# Redesigning a minibinder for the E75 nuclear receptor

The target is the E75 nuclear receptor from Plakobranchus ocellatus, possibly a single domain of it: MSELDLNTKYLDLGARLGRSGDDLAAWVEDKVRQDMERNDRQIERERKREEIELQKQREREERERQRQLELELKRLELETETKRIELSSKDHADGAGPRQSYATQRPKIPLLNDPSQ

The starting design is a minibinder of 92 residues: MSPEEAAKLRLLEFLMQVAGSKLGDEDKRRLRELGDEAMDLLEDMPDVSYDEIKRLFSVFFAIIAGERDPRKIISDMRLMVRILRRAARRRR

Every structure and binding effect described here comes from computation, and none has been measured.

The site lies near the target's N-terminus. One helical stretch presents the hydrophobic Leu4 and Leu11 among the acidic Glu3, Asp5 and Asp12. A loop carries Ser20 and Gly21, and another helical stretch runs from Asp22 through Glu29. The binder meets this surface mainly with its third helix, which includes positions 52 to 63, and its fourth, which includes positions 72 to 90. Each design is built on and compared with the current lead, initially the starting sequence.

1. With Glu52Asn and Leu56Tyr, predicted binding weakens sharply. In the lead, the binder's Glu52 hydrogen-bonds to target Ser2, though it sits near the like-charged Asp5, and Leu56 rests against target Thr8. The variant cannot be placed reliably on the target, so its new contacts are unknown. A tyrosine ring may be too large for the space beside Thr8, or the shorter asparagine may miss Ser2. Both changes are dropped.

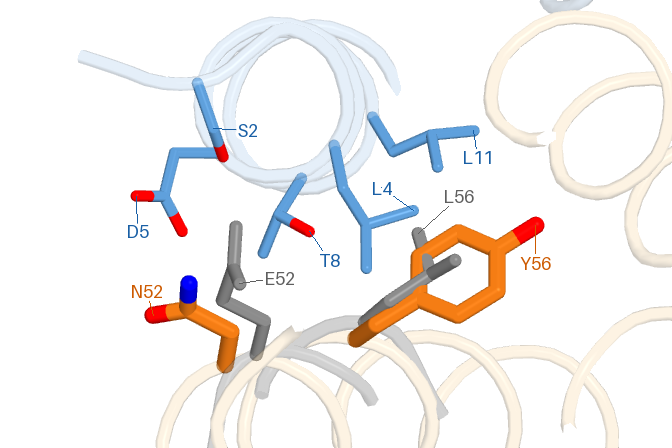
Leu56Tyr and Glu52Asn near target Ser2, Leu4, Asp5, Thr8 and Leu11, with old side chains in gray, new ones in orange and target residues in blue. Dashes in these pictures mark polar contacts in a single prediction; only those that persist from model to model count as bonds in the text.

2. For the variant carrying Arg86Val and Arg90Ile, predicted affinity is far lower than the current lead's. These arginines on the binder's fourth helix form salt bridges, Arg86 with target Glu29 and Arg90 with target Glu3. Valine and isoleucine have neither the charge nor the reach to do that, and no dependable binding mode emerges. Losing positive charge opposite an acidic patch is a plausible cause, although the share of each change is unknown.

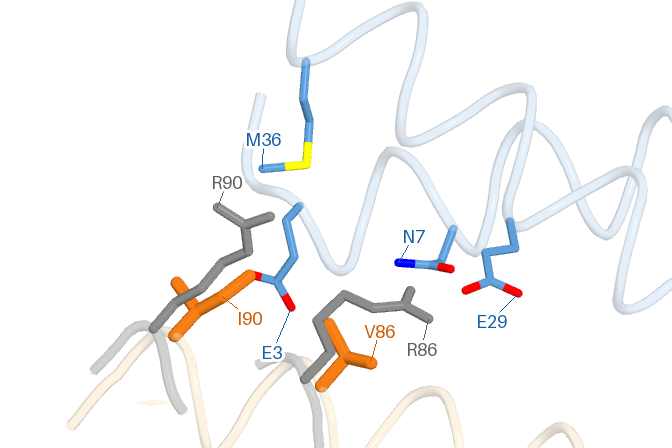
Arg90Ile and Arg86Val with target Glu3, Asn7, Glu29 and Met36.

3. Think of Ile63Leu with Ile83Val as a major downgrade to predicted binding. The binder's Ile63 nestles against target Leu11 and Ala15, while Ile83 lies against target Asn7. Both changes look mild, since leucine only moves a branch and valine only removes a carbon. Yet the modelled complex becomes uncertain, which suggests that at least one position depends on a close fit. The starting design remains the lead.

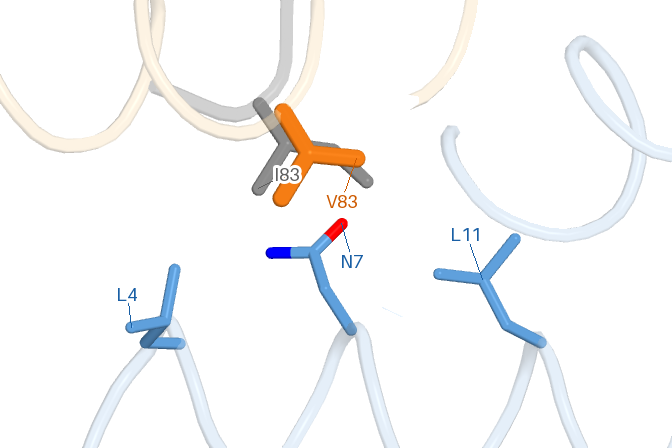
Ile83Val beside target Leu4, Asn7 and Leu11.

4. Next come Ile63Val and Lys72His, and predicted binding worsens greatly. Valine shortens the side chain facing target Leu11 and Ala15. The binder's Lys72 lies along the target's Ser20 and Gly21 loop and hydrogen-bonds to Ser20, whereas histidine is shorter, stiffer and mostly uncharged. Either change could undermine the interface, and without a trustworthy placement for the variant, neither can be singled out.

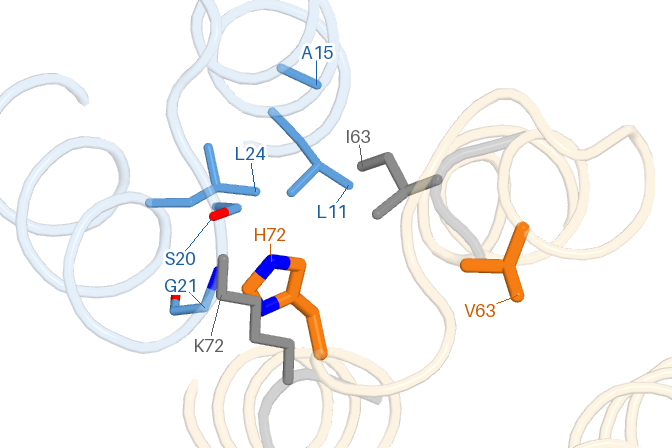
Lys72His and Ile63Val, with the variant laid onto the earlier design's pose, near target Leu11, Ala15, Ser20, Gly21 and Leu24.

5. With Val59Ser and Ala87Glu, predicted binding improves. The binder's Val59 touches target Leu11 and Asp12. Serine keeps the Leu11 contact and offers Asp12 a hydrogen bond, a natural match for a carboxylate. Glu87 stays against target Leu4, as alanine did, but brings a negative charge near Glu3, which would not ordinarily help. The surroundings shift too: binder Glu52 meets Leu4 as Val48 leaves it, Ile63 reaches Leu24, Leu56 trades packing against Thr8 for a backbone hydrogen bond, and Arg90 leaves Met36. The gain belongs to the pair, and both changes enter the new lead.

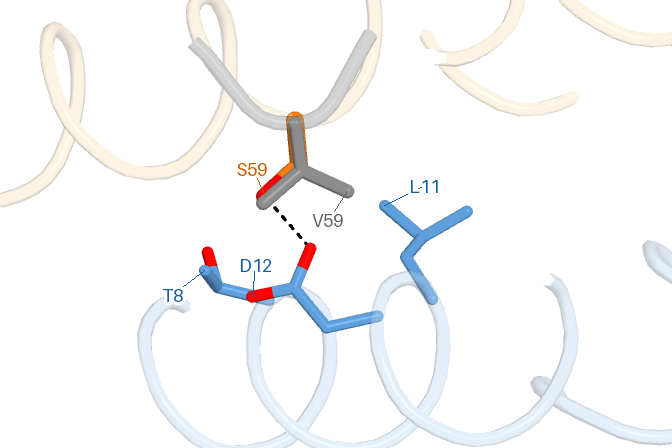
Val59Ser with target Thr8, Leu11 and Asp12.

6. The variant with Ile83Val alone has far lower predicted affinity than the current lead. Trimming the side chain that rests against target Asn7 is enough to leave the binder without a convincing placement. The missing carbon presumably fills space at the interface or helps hold the binder's fourth helix in position. This change could also account for design 3, so that result says little about leucine at position 63. Ile83 stays.

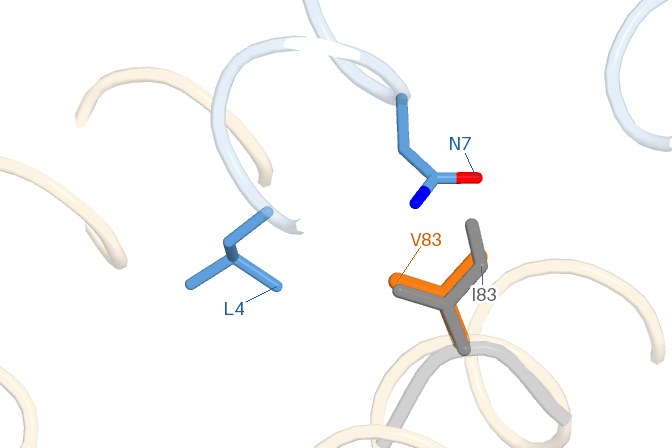
Ile83Val next to target Leu4 and Asn7.

7. Think of Lys72Asn as a steep downgrade in the predictions. Asparagine can make hydrogen bonds, but it lacks the long, flexible chain that lets the binder's lysine lie across target Ser20 and Gly21 while bonding to Ser20. Again the complex cannot be modelled with confidence. Together with the histidine in design 4, this suggests a need for lysine's reach, its positive charge or both. Lys72 is retained.

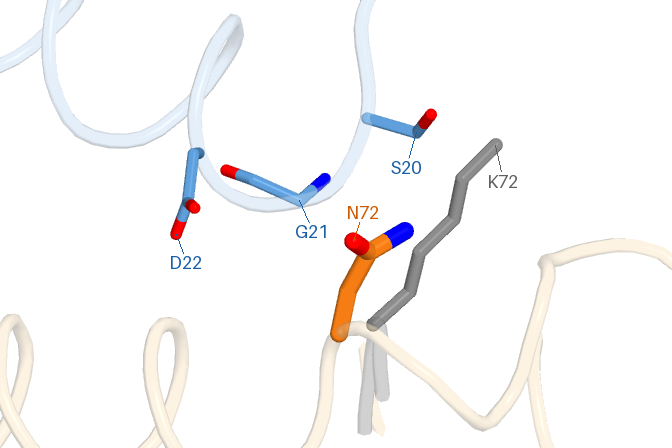
Lys72Asn by target Ser20, Gly21 and Asp22.

8. The change here is Asp76Tyr, and predicted binding improves. Asp76, on the binder's fourth helix, only grazes target Gly21 and Leu24. Tyrosine lies against Ser20 and Gly21 and hydrogen-bonds to the Gly21 backbone. Glycine leaves its backbone exposed, so a flat ring with a polar tip plausibly suits this spot, and removing an acid near target Asp22 may also help. Binder Ser75 now packs against Asp22 but loses its bond to that residue's backbone, and Ile63 lets go of Leu24. This design becomes the lead.

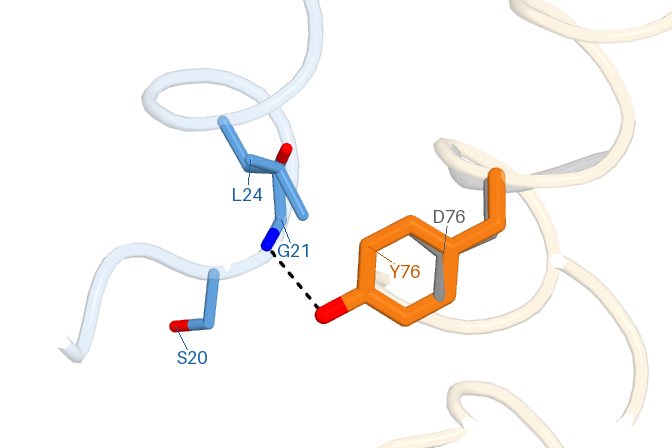
Asp76Tyr with target Ser20, Gly21 and Leu24.

9. With Tyr76Arg and Arg82Gln, predicted binding falls steeply. The first change removes the binder's ring from the Ser20 and Gly21 loop. The second removes the positive charge behind a salt bridge to target Glu29. No reliable complex shows what the replacements do, and either loss could be responsible. The lead keeps Tyr76 and Arg82.

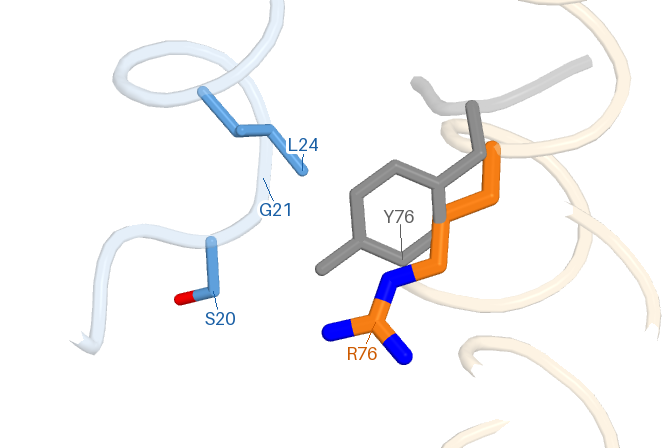
Tyr76Arg near target Ser20, Gly21 and Leu24.

10. For the Glu52Tyr variant, predicted affinity is much lower than the current lead's. Tyrosine keeps the contact with target Leu4 and removes the like charge near Asp5, but gives up the hydrogen bond to Ser2. The effects spread along the binder's third helix. Arg55 and Leu56 now touch Leu4, Leu56 loses its Asn7 contact and its backbone bond to Thr8, and Ser59 meets Thr8 while losing its bond to Asp12. The bulky ring seems to push this helix out of its favored position, and the change is discarded.

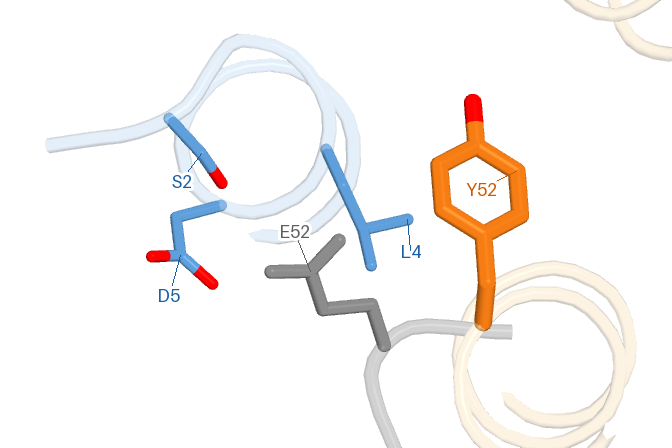
Glu52Tyr with target Ser2, Leu4 and Asp5.

11. Think of Glu33Val as neutral for predicted binding. Position 33 sits on the binder's second helix, and neither glutamate nor valine makes a lasting contact with the target. That probably explains why swapping a charge for a hydrophobic group matters so little. The lead is unchanged.

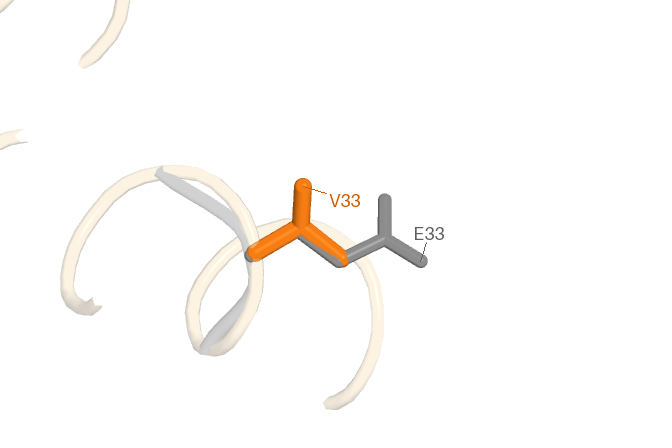
Glu33Val, with no target residue close enough to be drawn.

12. This time the change is Ser59Ala, and predicted binding holds. Alanine still touches target Leu11 but cannot hydrogen-bond to Asp12. That bond therefore looks dispensable, which cautions against crediting it with the gain in design 5. Alanine's strong preference for helices may offset the loss. With no clear advantage to switching, Ser59 stays.

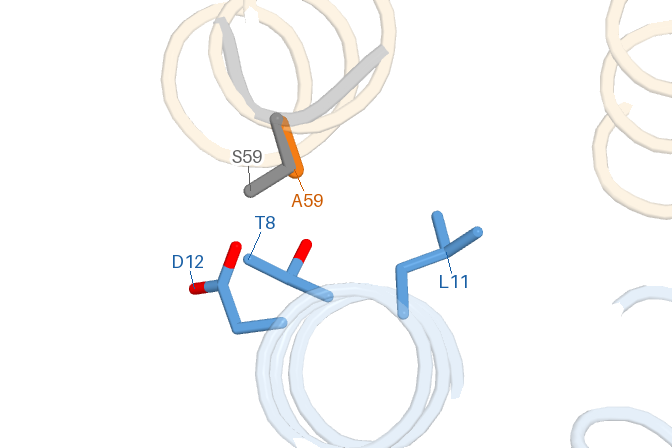
Ser59Ala beside target Thr8, Leu11 and Asp12.

13. With Ile53Val and Ile63Trp, predicted binding weakens drastically. The binder's Ile53 only brushes target Leu4, while Ile63 fits against Leu11 and Ala15. The variant finds no credible placement. Tryptophan could easily overfill the space at position 63, but shortening Ile53 might also disturb the binder's own packing, so the cause remains open. Neither change is kept.

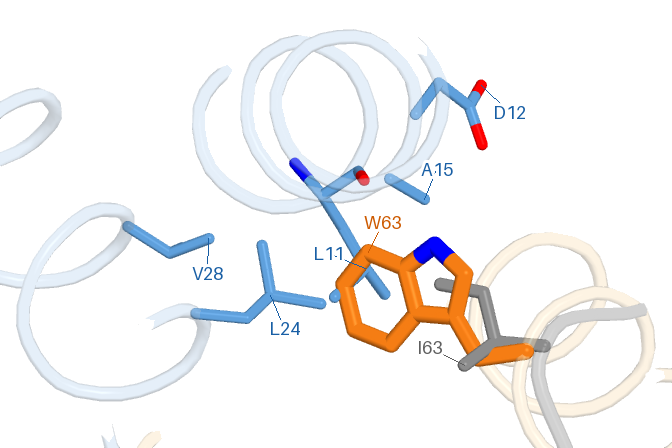
Ile63Trp, with the variant laid onto the earlier design's pose, among target Leu11, Asp12, Ala15, Leu24 and Val28.

14. The variant combining Ser59Thr and Ser75Val has predicted affinity similar to the current lead's. The binder's Thr59 touches target Leu11 and Asp12 without serine's hydrogen bond. Val75 keeps the close contact with target Gly21 and Asp22 but cannot bond to Asp22. Both hydrogen bonds disappear at little net cost, suggesting that a compact fit may be enough at these positions. The lead keeps both serines.

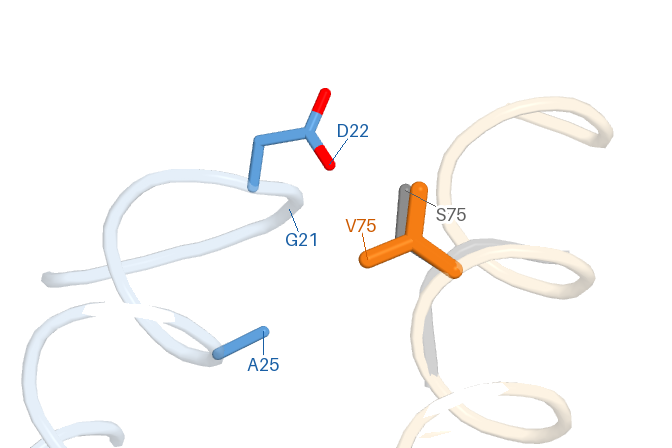
Ser75Val with target Gly21, Asp22 and Ala25.

15. Think of Glu52Thr as leaving predicted binding about where it is. Like tyrosine, threonine keeps the contact with target Leu4 and sheds both the Ser2 hydrogen bond and the like charge near Asp5. Elsewhere, binder Val48 regains Leu4, Arg90 forms a salt bridge with Glu3, and Ser75 loses its packing against Asp22. Since the Ser2 bond can go without obvious harm, bulk becomes the likelier explanation for design 10. Glu52 remains in the lead.

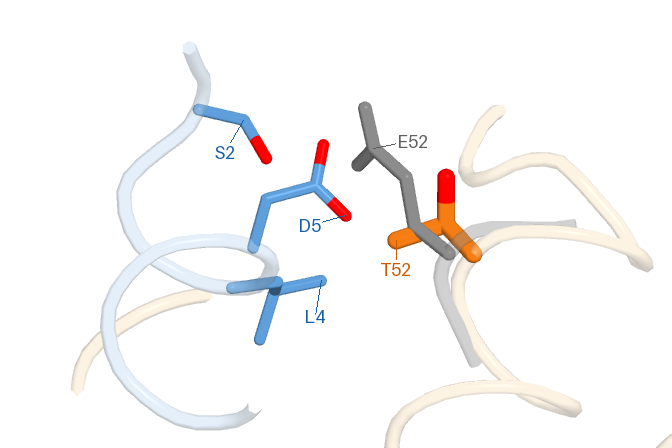
Glu52Thr near target Ser2, Leu4 and Asp5.

16. Now Glu67Gln is paired with Ser75Asn, and predicted binding worsens markedly. Glu67, in a binder loop, skims target Ser20, while glutamine makes no persistent contact. Asn75 keeps the hydrogen bond to target Asp22 but loses the packing against Gly21 and Asp22. Binder Lys72 also loses its hold on Ser20 and Leu56 leaves Asn7, although Arg90 gains a salt bridge with Glu3. Since the tolerated Val75 preserves packing without the bond, a poorer fit against the loop is a reasonable inference, but Glu67Gln may contribute. Both changes are set aside.

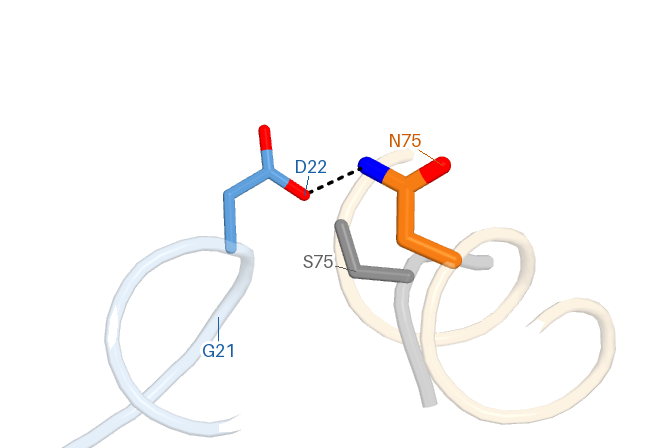
Ser75Asn with target Gly21 and Asp22.

The best design overall is design 8, which carries Val59Ser, Asp76Tyr and Ala87Glu. It is predicted to bind far better than the start, and its interface is modelled with confidence.

Its sequence is: MSPEEAAKLRLLEFLMQVAGSKLGDEDKRRLRELGDEAMDLLEDMPDVSYDEIKRLFSSFFAIIAGERDPRKIISYMRLMVRILRREARRRR

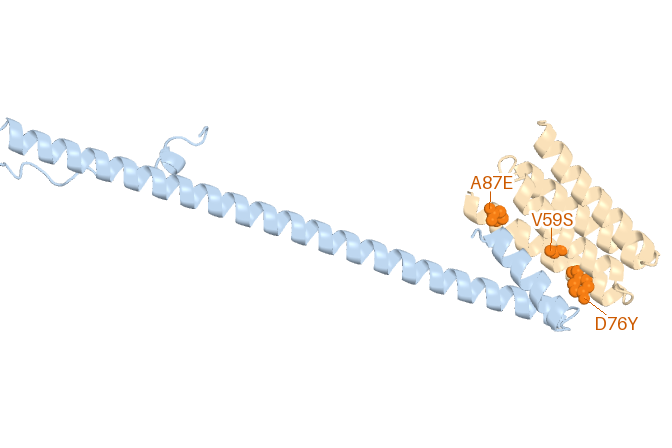
The whole final complex, with the target in pale blue, the binder in pale orange and the side chains that differ from the start as orange spheres.

So what does this target want? The predictions favor a binder that covers the target's Ser20 and Gly21 loop with a long, positive lysine at position 72 and a tyrosine at 76, and that keeps the full length of Ile83 against target Asn7. These positions have the clearest evidence, because each was changed on its own.

Around them, the modelled interface pairs hydrophobic side chains with the target's helices: binder Leu56 against Asn7 and Thr8, Phe60 and Ile63 against Leu11, and Leu79 against Ala25, Val28 and Glu29. Binder Arg55, Arg82 and Arg86 meet the acidic Asp5, Glu29 and Glu3, respectively. Keeping these is the cautious choice, though they were changed only in pairs or not at all. Positions 59 and 75 appear to suit compact side chains, with hydrogen bonding optional, and position 52 accepts glutamate or threonine. Glu87 lies against target Leu4, but its own contribution is unresolved.

The predictions argue against shortening Lys72 or Ile83 and against a bulky ring at position 52. More tentatively, they discourage large aromatics at 56 and 63, asparagine at 75, and stripping away the arginines that face the target's acidic residues.